# A nanobody against a cyanobacterial DUF433 protein

We start with a nanobody that has no dependable modelled position on its target, a DUF433 domain-containing protein from Cyanophyceae. All the structures and binding effects we discuss come from computation rather than experiment.

The target: MALASNGQTAIIRTERGLTIADTRITLYDVMDYLKAQYPPKFIRDAFNFTDAQIHAALSYIETHRTEVESEYQEV

The starting nanobody: EVQLVESGGGLVQPGRSLTLSCAASGSIDSSYFMGWYRQAPGKQRELVAAIYGGLTYYADSVKGRFTISRDNAKNSIYLQMNSLRPEDTALYYCARRGLVNYDKAYWGQGTQVTVSS

Structure prediction before any mutation:
Amino acid sequence: MALASNGQTAIIRTERGLTIADTRITLYDVMDYLKAQYPPKFIRDAFNFTDAQIHAALSYIETHRTEVESEYQEV
Amino acid sequence: EVQLVESGGGLVQPGRSLTLSCAASGSIDSSYFMGWYRQAPGKQRELVAAIYGGLTYYADSVKGRFTISRDNAKNSIYLQMNSLRPEDTALYYCARRGLVNYDKAYWGQGTQVTVSS
Repeated sequence: MALASNGQTAIIRTERGLTIADTRITLYDVMDYLKAQYPPKFIRDAFNFTDAQIHAALSYIETHRTEVESEYQEV
Repeated sequence: EVQLVESGGGLVQPGRSLTLSCAASGSIDSSYFMGWYRQAPGKQRELVAAIYGGLTYYADSVKGRFTISRDNAKNSIYLQMNSLRPEDTALYYCARRGLVNYDKAYWGQGTQVTVSS
């Protein structure tokens, strides 16, 4: 599988839900730590994300907030 | 199931130090997020310090004064609190979180820290 190096598919949907590409970490995992008051830089380092990955996750959550929050409650 | 028991709280004068301990009945190895939270009466609970692997985090209000550490041999984490201020008065909780959502968060009962003359 060819992976996008420019981040065009940074957030993808898998069987586990909305997922950061090239990882098995979901946006719901990230939301757990945001709601627990962890700063984005700590989350980035804990999950071994690049700056691009954490920024894409945060941007997606902000711009699709209703959708992501709804799915978060279901998991 | 994991039980967390905090200790080391007490009444101290401003400028003094305390060390809080959190002993766990289950694993708190480096694969877990361990954190100290505090809650003052009438306020929201806030994250004060956290440790995950070799990473640490401190809230701005405590940075430079508080230090979190983990002792895997004693299955415990600690919070060294130096230069205590009246605004540090709160009930302090230890928490364990897993990396993934299905790893349940566990909380202790809390230990009271009161900074007053």

Numbering runs sequentially along each chain, without an antibody scheme. Each mutant is built on, and compared with, the current lead, our best design so far.

## 1. F33Y and L99W

We first add a hydroxyl to F33 in the CDR1 loop and enlarge L99 in CDR3 to tryptophan. Neither original residue has contacts we can trust. Predicted binding is weaker, so the start remains the current lead. The mutant has no reliable placement either, which leaves the cause open.

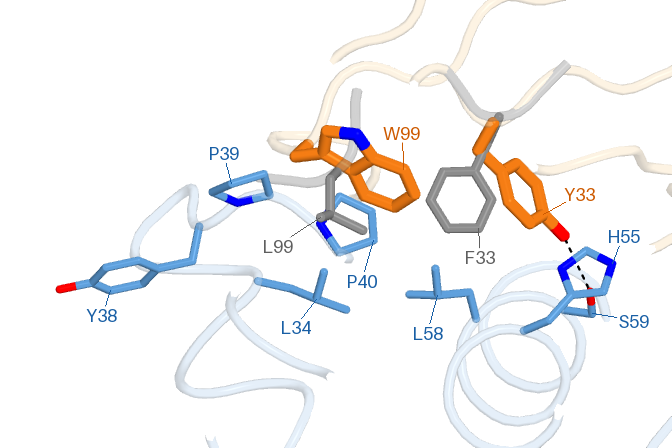
L99W and F33Y near target Y38, P39 and H55, with the old binder overlaid on the new pose, old side chains gray, new ones orange and target residues blue. Here and below, any dashes link polar atoms that lie close in one sampled model; some don't hold up in repeat predictions, and the text doesn't count them.

## 2. R97S and D103R

Now CDR3 loses a positive charge at 97 and swaps negative for positive at 103, again with no established contacts beforehand. The modelled interface improves, and this becomes the current lead.

R103 forms a salt bridge with target D32, packs against target Y72, and hydrogen-bonds to the target backbone at Y72 and V75. S97 only grazes target Y33. Arginine plausibly suits an acidic neighbour better than aspartate does, though the two changes are not separated here.

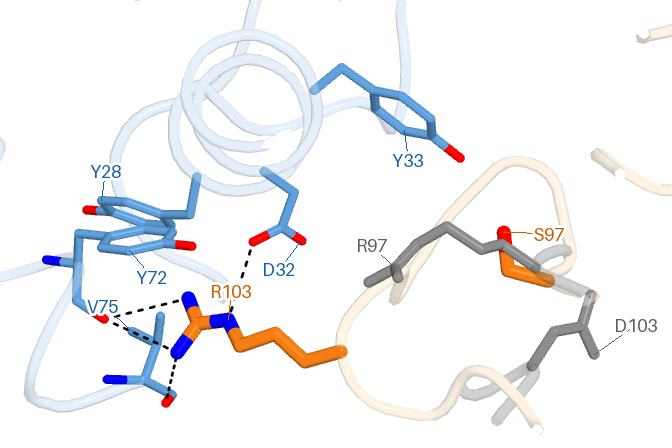
D103R and R97S near target D32, Y33, Y72 and V75, with the old binder overlaid on the new pose.

## 3. Y102I

Y102 in CDR3 rests against target D32, Y33 and A36, and we make it isoleucine. The change is predicted to be tolerated, without gain, so the current lead stays. I102 still meets D32 and Y33, while the binder framework loses contacts with target Q37. Added packing between binder R103 and target D32 may compensate.

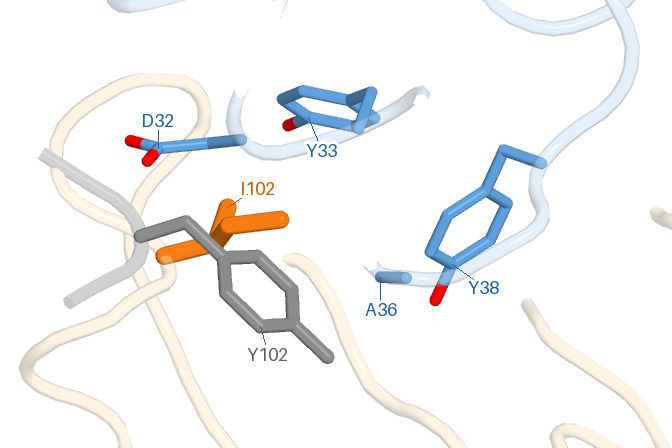
Y102I beside target D32, Y33, A36 and Y38.

## 4. A50Y

In CDR2, the small A50 touches target Y38. What does tyrosine do there? Computed binding is about level, and we keep alanine. The nanobody now sits differently, with Y50 hydrogen-bonding to target H55 and lying against target L58. Perhaps the ring cannot fit the earlier arrangement.

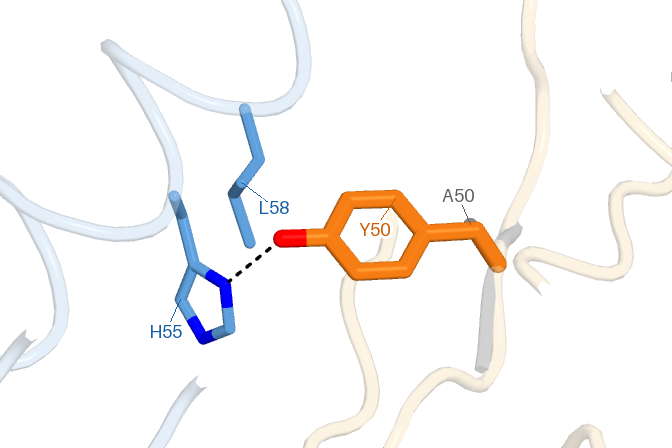
A50Y near target H55 and L58, with the old binder overlaid on the new pose.

## 5. F33Y

Binder F33 nestles among target Y33, Y38, F42 and A46, and this time it alone becomes tyrosine. The change is predicted to be harmful, and we drop it. The nanobody can no longer be placed reliably. One possible reason is the cost of burying a hydroxyl in a largely nonpolar patch.

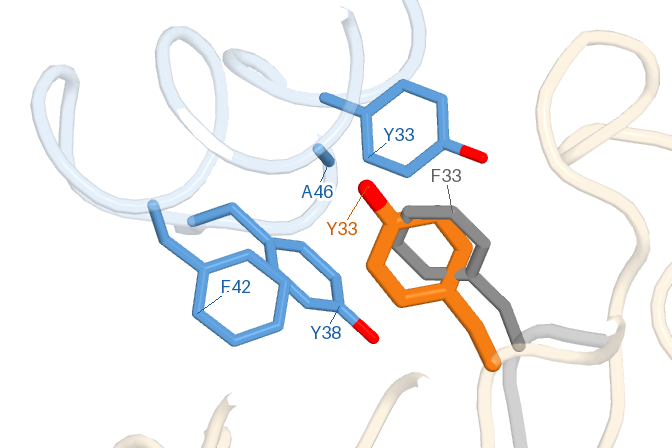
F33Y among target Y33, Y38, F42 and A46.

## 6. N101S and Y102F

In CDR3, we shorten N101, which brushes target D29 and D32, and remove the hydroxyl from Y102, which lies on target D32, Y33 and A36. Computed binding goes up, and both changes join the current lead.

S101 remains peripheral. F102 keeps the ring's packing and adds a backbone hydrogen bond with target D32, although binder L99 loses one with target Y33. The loop may settle more comfortably, but either change could be responsible.

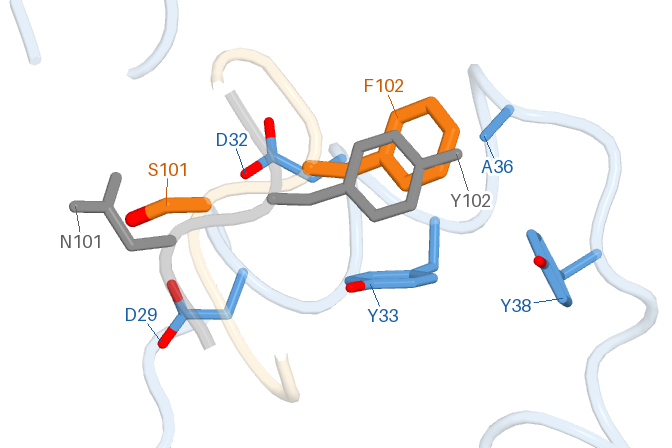
Y102F and N101S beside target D29, D32, Y33 and A36.

## 7. F102S

Next, serine replaces F102, removing the ring that covers target D32, Y33 and A36. Predicted binding is essentially unchanged, and F102 stays. S102 has no lasting contact, and binder S97 and R103 each lose a hydrogen bond. The contacts do not explain why this costs so little.

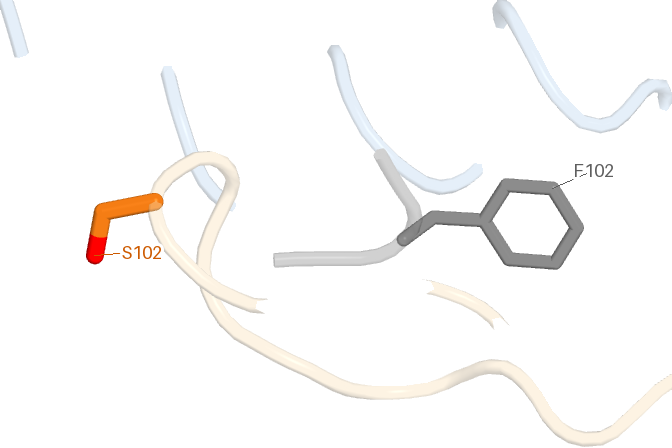
F102S, with the old binder overlaid on the new pose and no target residue near enough to draw.

## 8. S97R

In the current lead, S97 of CDR3 hydrogen-bonds to target Y33. We return it to the starting arginine. Predicted binding is far stronger, and we carry R97 forward.

The arginine itself only skims target A36. Around it, binder L99 regains its backbone hydrogen bond with target Y33, F102 reaches target Y38, and R103 packs against target D32, while binder G98, F102 and R103 each lose a hydrogen bond. The benefit may therefore be indirect, through the shape of CDR3. It also suggests that D103R drove the gain in mutant 2.

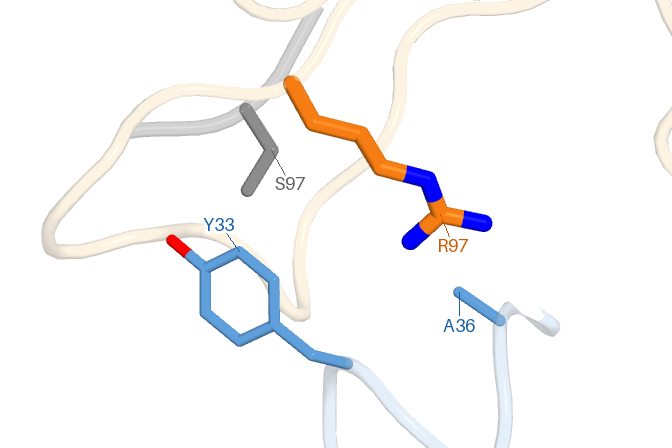
S97R near target Y33 and A36.

## 9. G35F and L99T

G35 in CDR1, which scarcely reaches target Y38, becomes phenylalanine. L99, which leans on target F47 and makes a backbone hydrogen bond with target Y33, becomes threonine. The modelled interface deteriorates sharply, and we keep neither change. No trustworthy pose remains. Crowding at 35 or lost hydrophobic packing at 99 could each account for that.

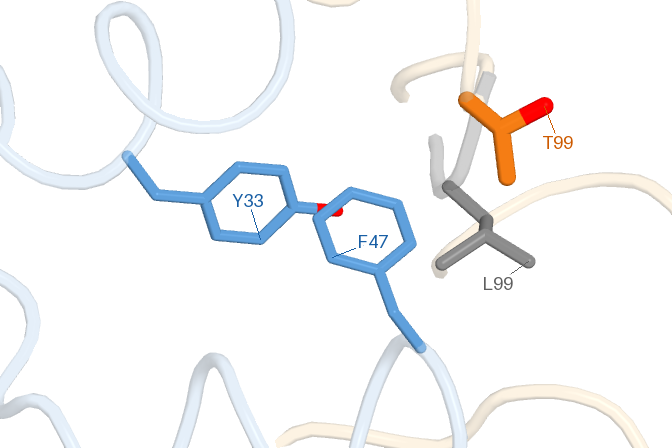
L99T beside target Y33 and F47.

## 10. F33M and F102M

Two binder rings become methionine: F33, touching target Y33, Y38, F42 and A46, and F102, touching target D32, Y33, A36 and Y38. Computed binding goes down a long way, so both rings stay.

M33 misses target A46, M102 misses target A36, and binder Y52 leaves target F42. Flexible chains probably fill these spaces less well, and extra contacts from binder L99 and R103 do not make up the difference.

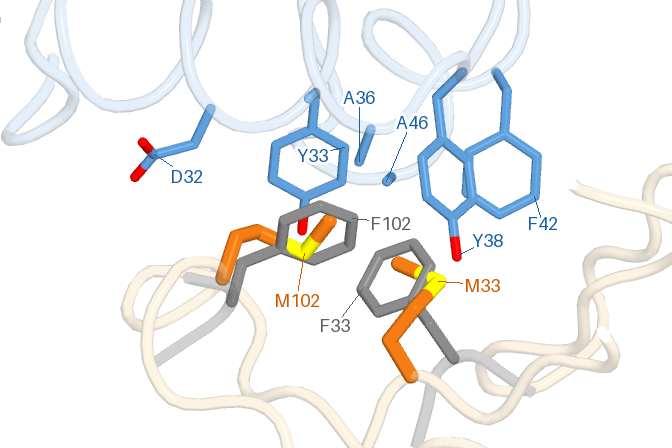
F102M and F33M among target D32, Y33, A36, Y38, F42 and A46.

## 11. F33W and I51A

Here we enlarge F33 within the target's aromatic patch and trim I51 in CDR2, which only brushes target F42. The pair is predicted to be very damaging and is set aside.

W33 keeps the old partners and adds a hydrogen bond to target Y33. However, binder Y37 and L47 lose their hydrogen bonds to the target, and Y52 loses target F42. The larger ring may displace its neighbours, or alanine may leave CDR2 poorly supported.

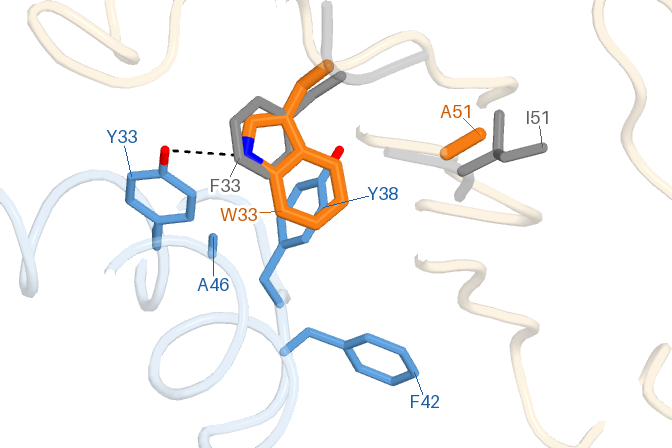
F33W and I51A near target Y33, Y38, F42 and A46.

## 12. F33V and F102P

Valine takes the place of F33 in that same patch, and proline replaces F102 beside target D32, Y33, A36 and Y38. Predicted binding is weaker, so the current lead stands. V33 falls short of target A46, while P102 gives up target A36 and Y38 and picks up D29. Shorter reach is a likely cause, although proline may also reshape CDR3, whose backbone hydrogen bonds shift.

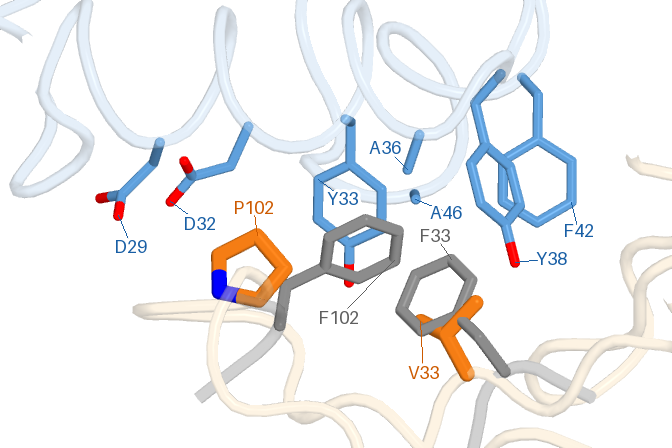
F33V and F102P among target D29, D32, Y33, Y38 and F42.

## 13. F33D and L55N

This mutant puts aspartate at binder F33, amid the target's rings, and asparagine at L55 of CDR2, which contacts target F42, D45 and A46. Computed binding drops steeply, and both changes are discarded. With no dependable pose, we can only infer that polar groups are poorly repaid for shedding water against this surface.

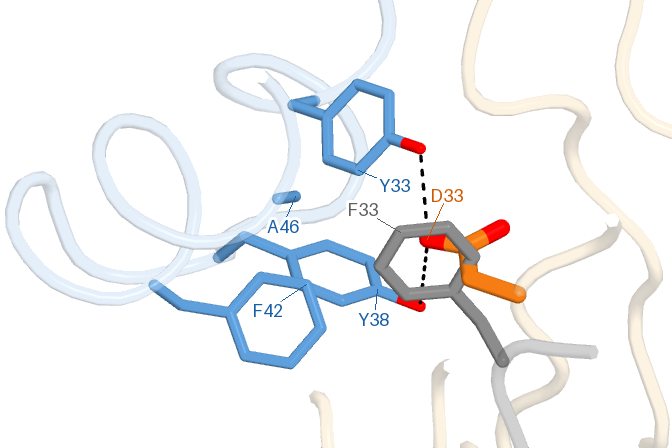
F33D among target Y33, Y38, F42 and A46.

## 14. Y57A and R103S

We shorten two side chains: Y57 in CDR2, lying on target P39 and F42, and R103, which pairs with target D32 and reaches Y72 and V75. Together the changes are predicted to be harmful, and neither is kept.

A57 still touches both partners, whereas S103 hardly meets the target. That points toward the lost salt bridge and hydrogen bond, without excluding a cost at 57.

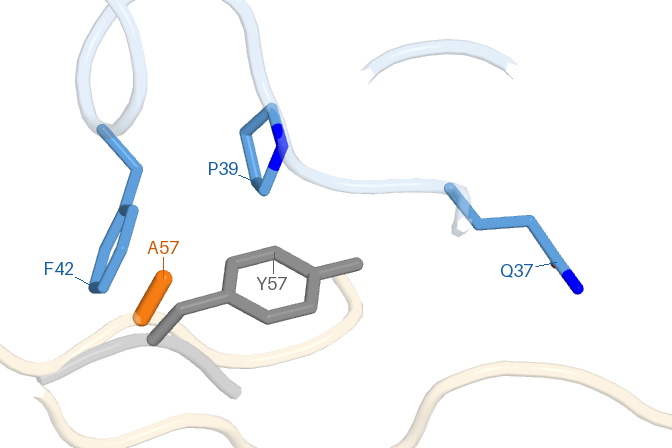
Y57A beside target Q37, P39 and F42.

## 15. F102S

We revisit serine at 102, now with binder R97 present and F102 touching target Y38 as well as D32, Y33 and A36. The modelled interface deteriorates, so phenylalanine stays.

S102 makes a backbone hydrogen bond with target D32 but packs only against target Y33, and binder L99 loses its backbone hydrogen bond. The same change is neutral in mutant 7, so the ring seems to matter more once R97 is in the loop.

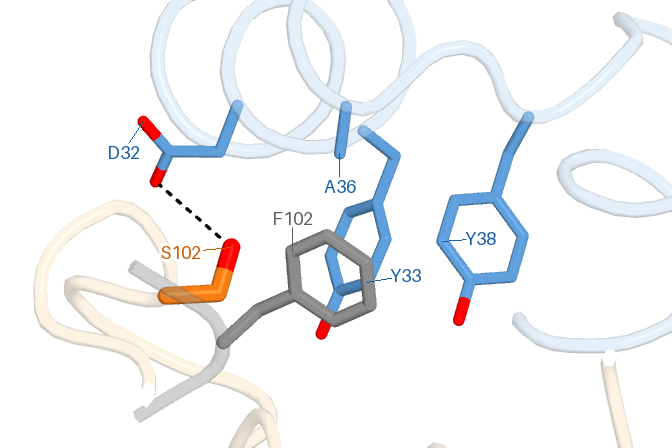
F102S beside target D32, Y33, A36 and Y38.

## 16. L55F and L99I

Binder L55, against target F42, D45 and A46, becomes phenylalanine, while L99, contacting target F47 and Y33, becomes isoleucine. Predicted binding is much weaker, and both leucines stay. F55 retains only target D45. I99 keeps target F47 but loses the backbone hydrogen bond with target Y33. Both replacements are hydrophobic, so shape probably matters at one or both sites.

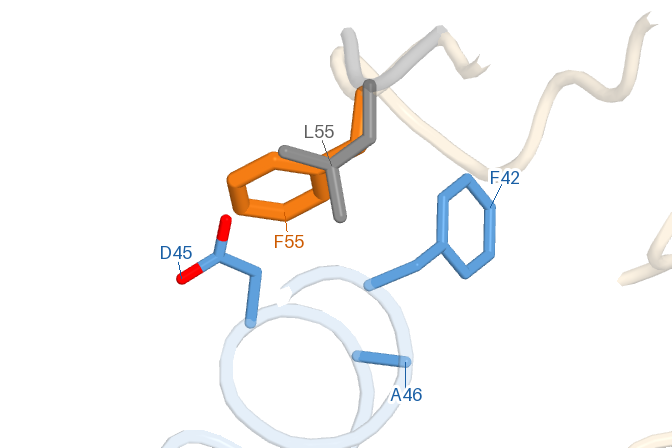
L55F beside target F42, D45 and A46.

## What this target wants from a binder

The best design overall is mutant 8, which differs from the start by N101S, Y102F and D103R. Its interface is confidently modelled, and its predicted binding is far stronger than the start's.

Its sequence: EVQLVESGGGLVQPGRSLTLSCAASGSIDSSYFMGWYRQAPGKQRELVAAIYGGLTYYADSVKGRFTISRDNAKNSIYLQMNSLRPEDTALYYCARRGLVSFRKAYWGQGTQVTVSS

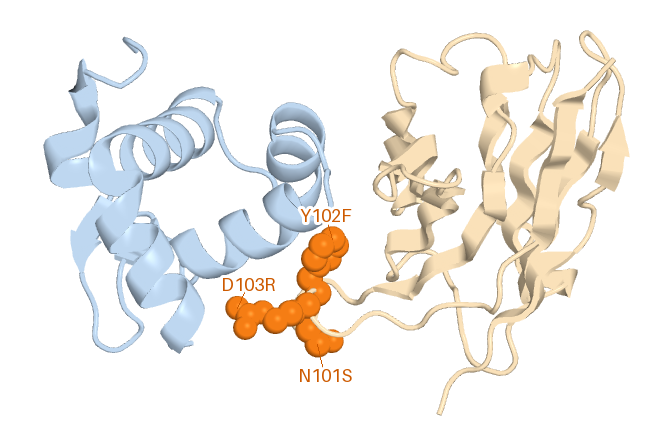
The whole final complex, with the target pale blue, the binder pale orange and side chains that differ from the start as orange spheres.

The predictions favor phenylalanine at binder position 33, set among target Y33, Y38, F42 and A46. From CDR2, Y52, L55 and Y57 gather around target F42, with a small A50 against target Y38. Binder framework residues Y37, R45 and L47 add hydrogen bonds at target A36 and Q37.

In CDR3, they favor arginine at 103 opposite target D32, leucine at 99 against target F47, and phenylalanine at 102 along the target helix bearing D32, Y33 and A36. Arginine at 97 matters greatly despite hardly touching the target.

They argue against tyrosine at binder 33 and, with R97 present, serine at 102. The other warnings come from paired changes and are less certain: avoid smaller, larger, flexible or charged replacements for F33, bulk at 35, trimming at 51, 57 or 103, and substitutes for the leucines at 55 and 99.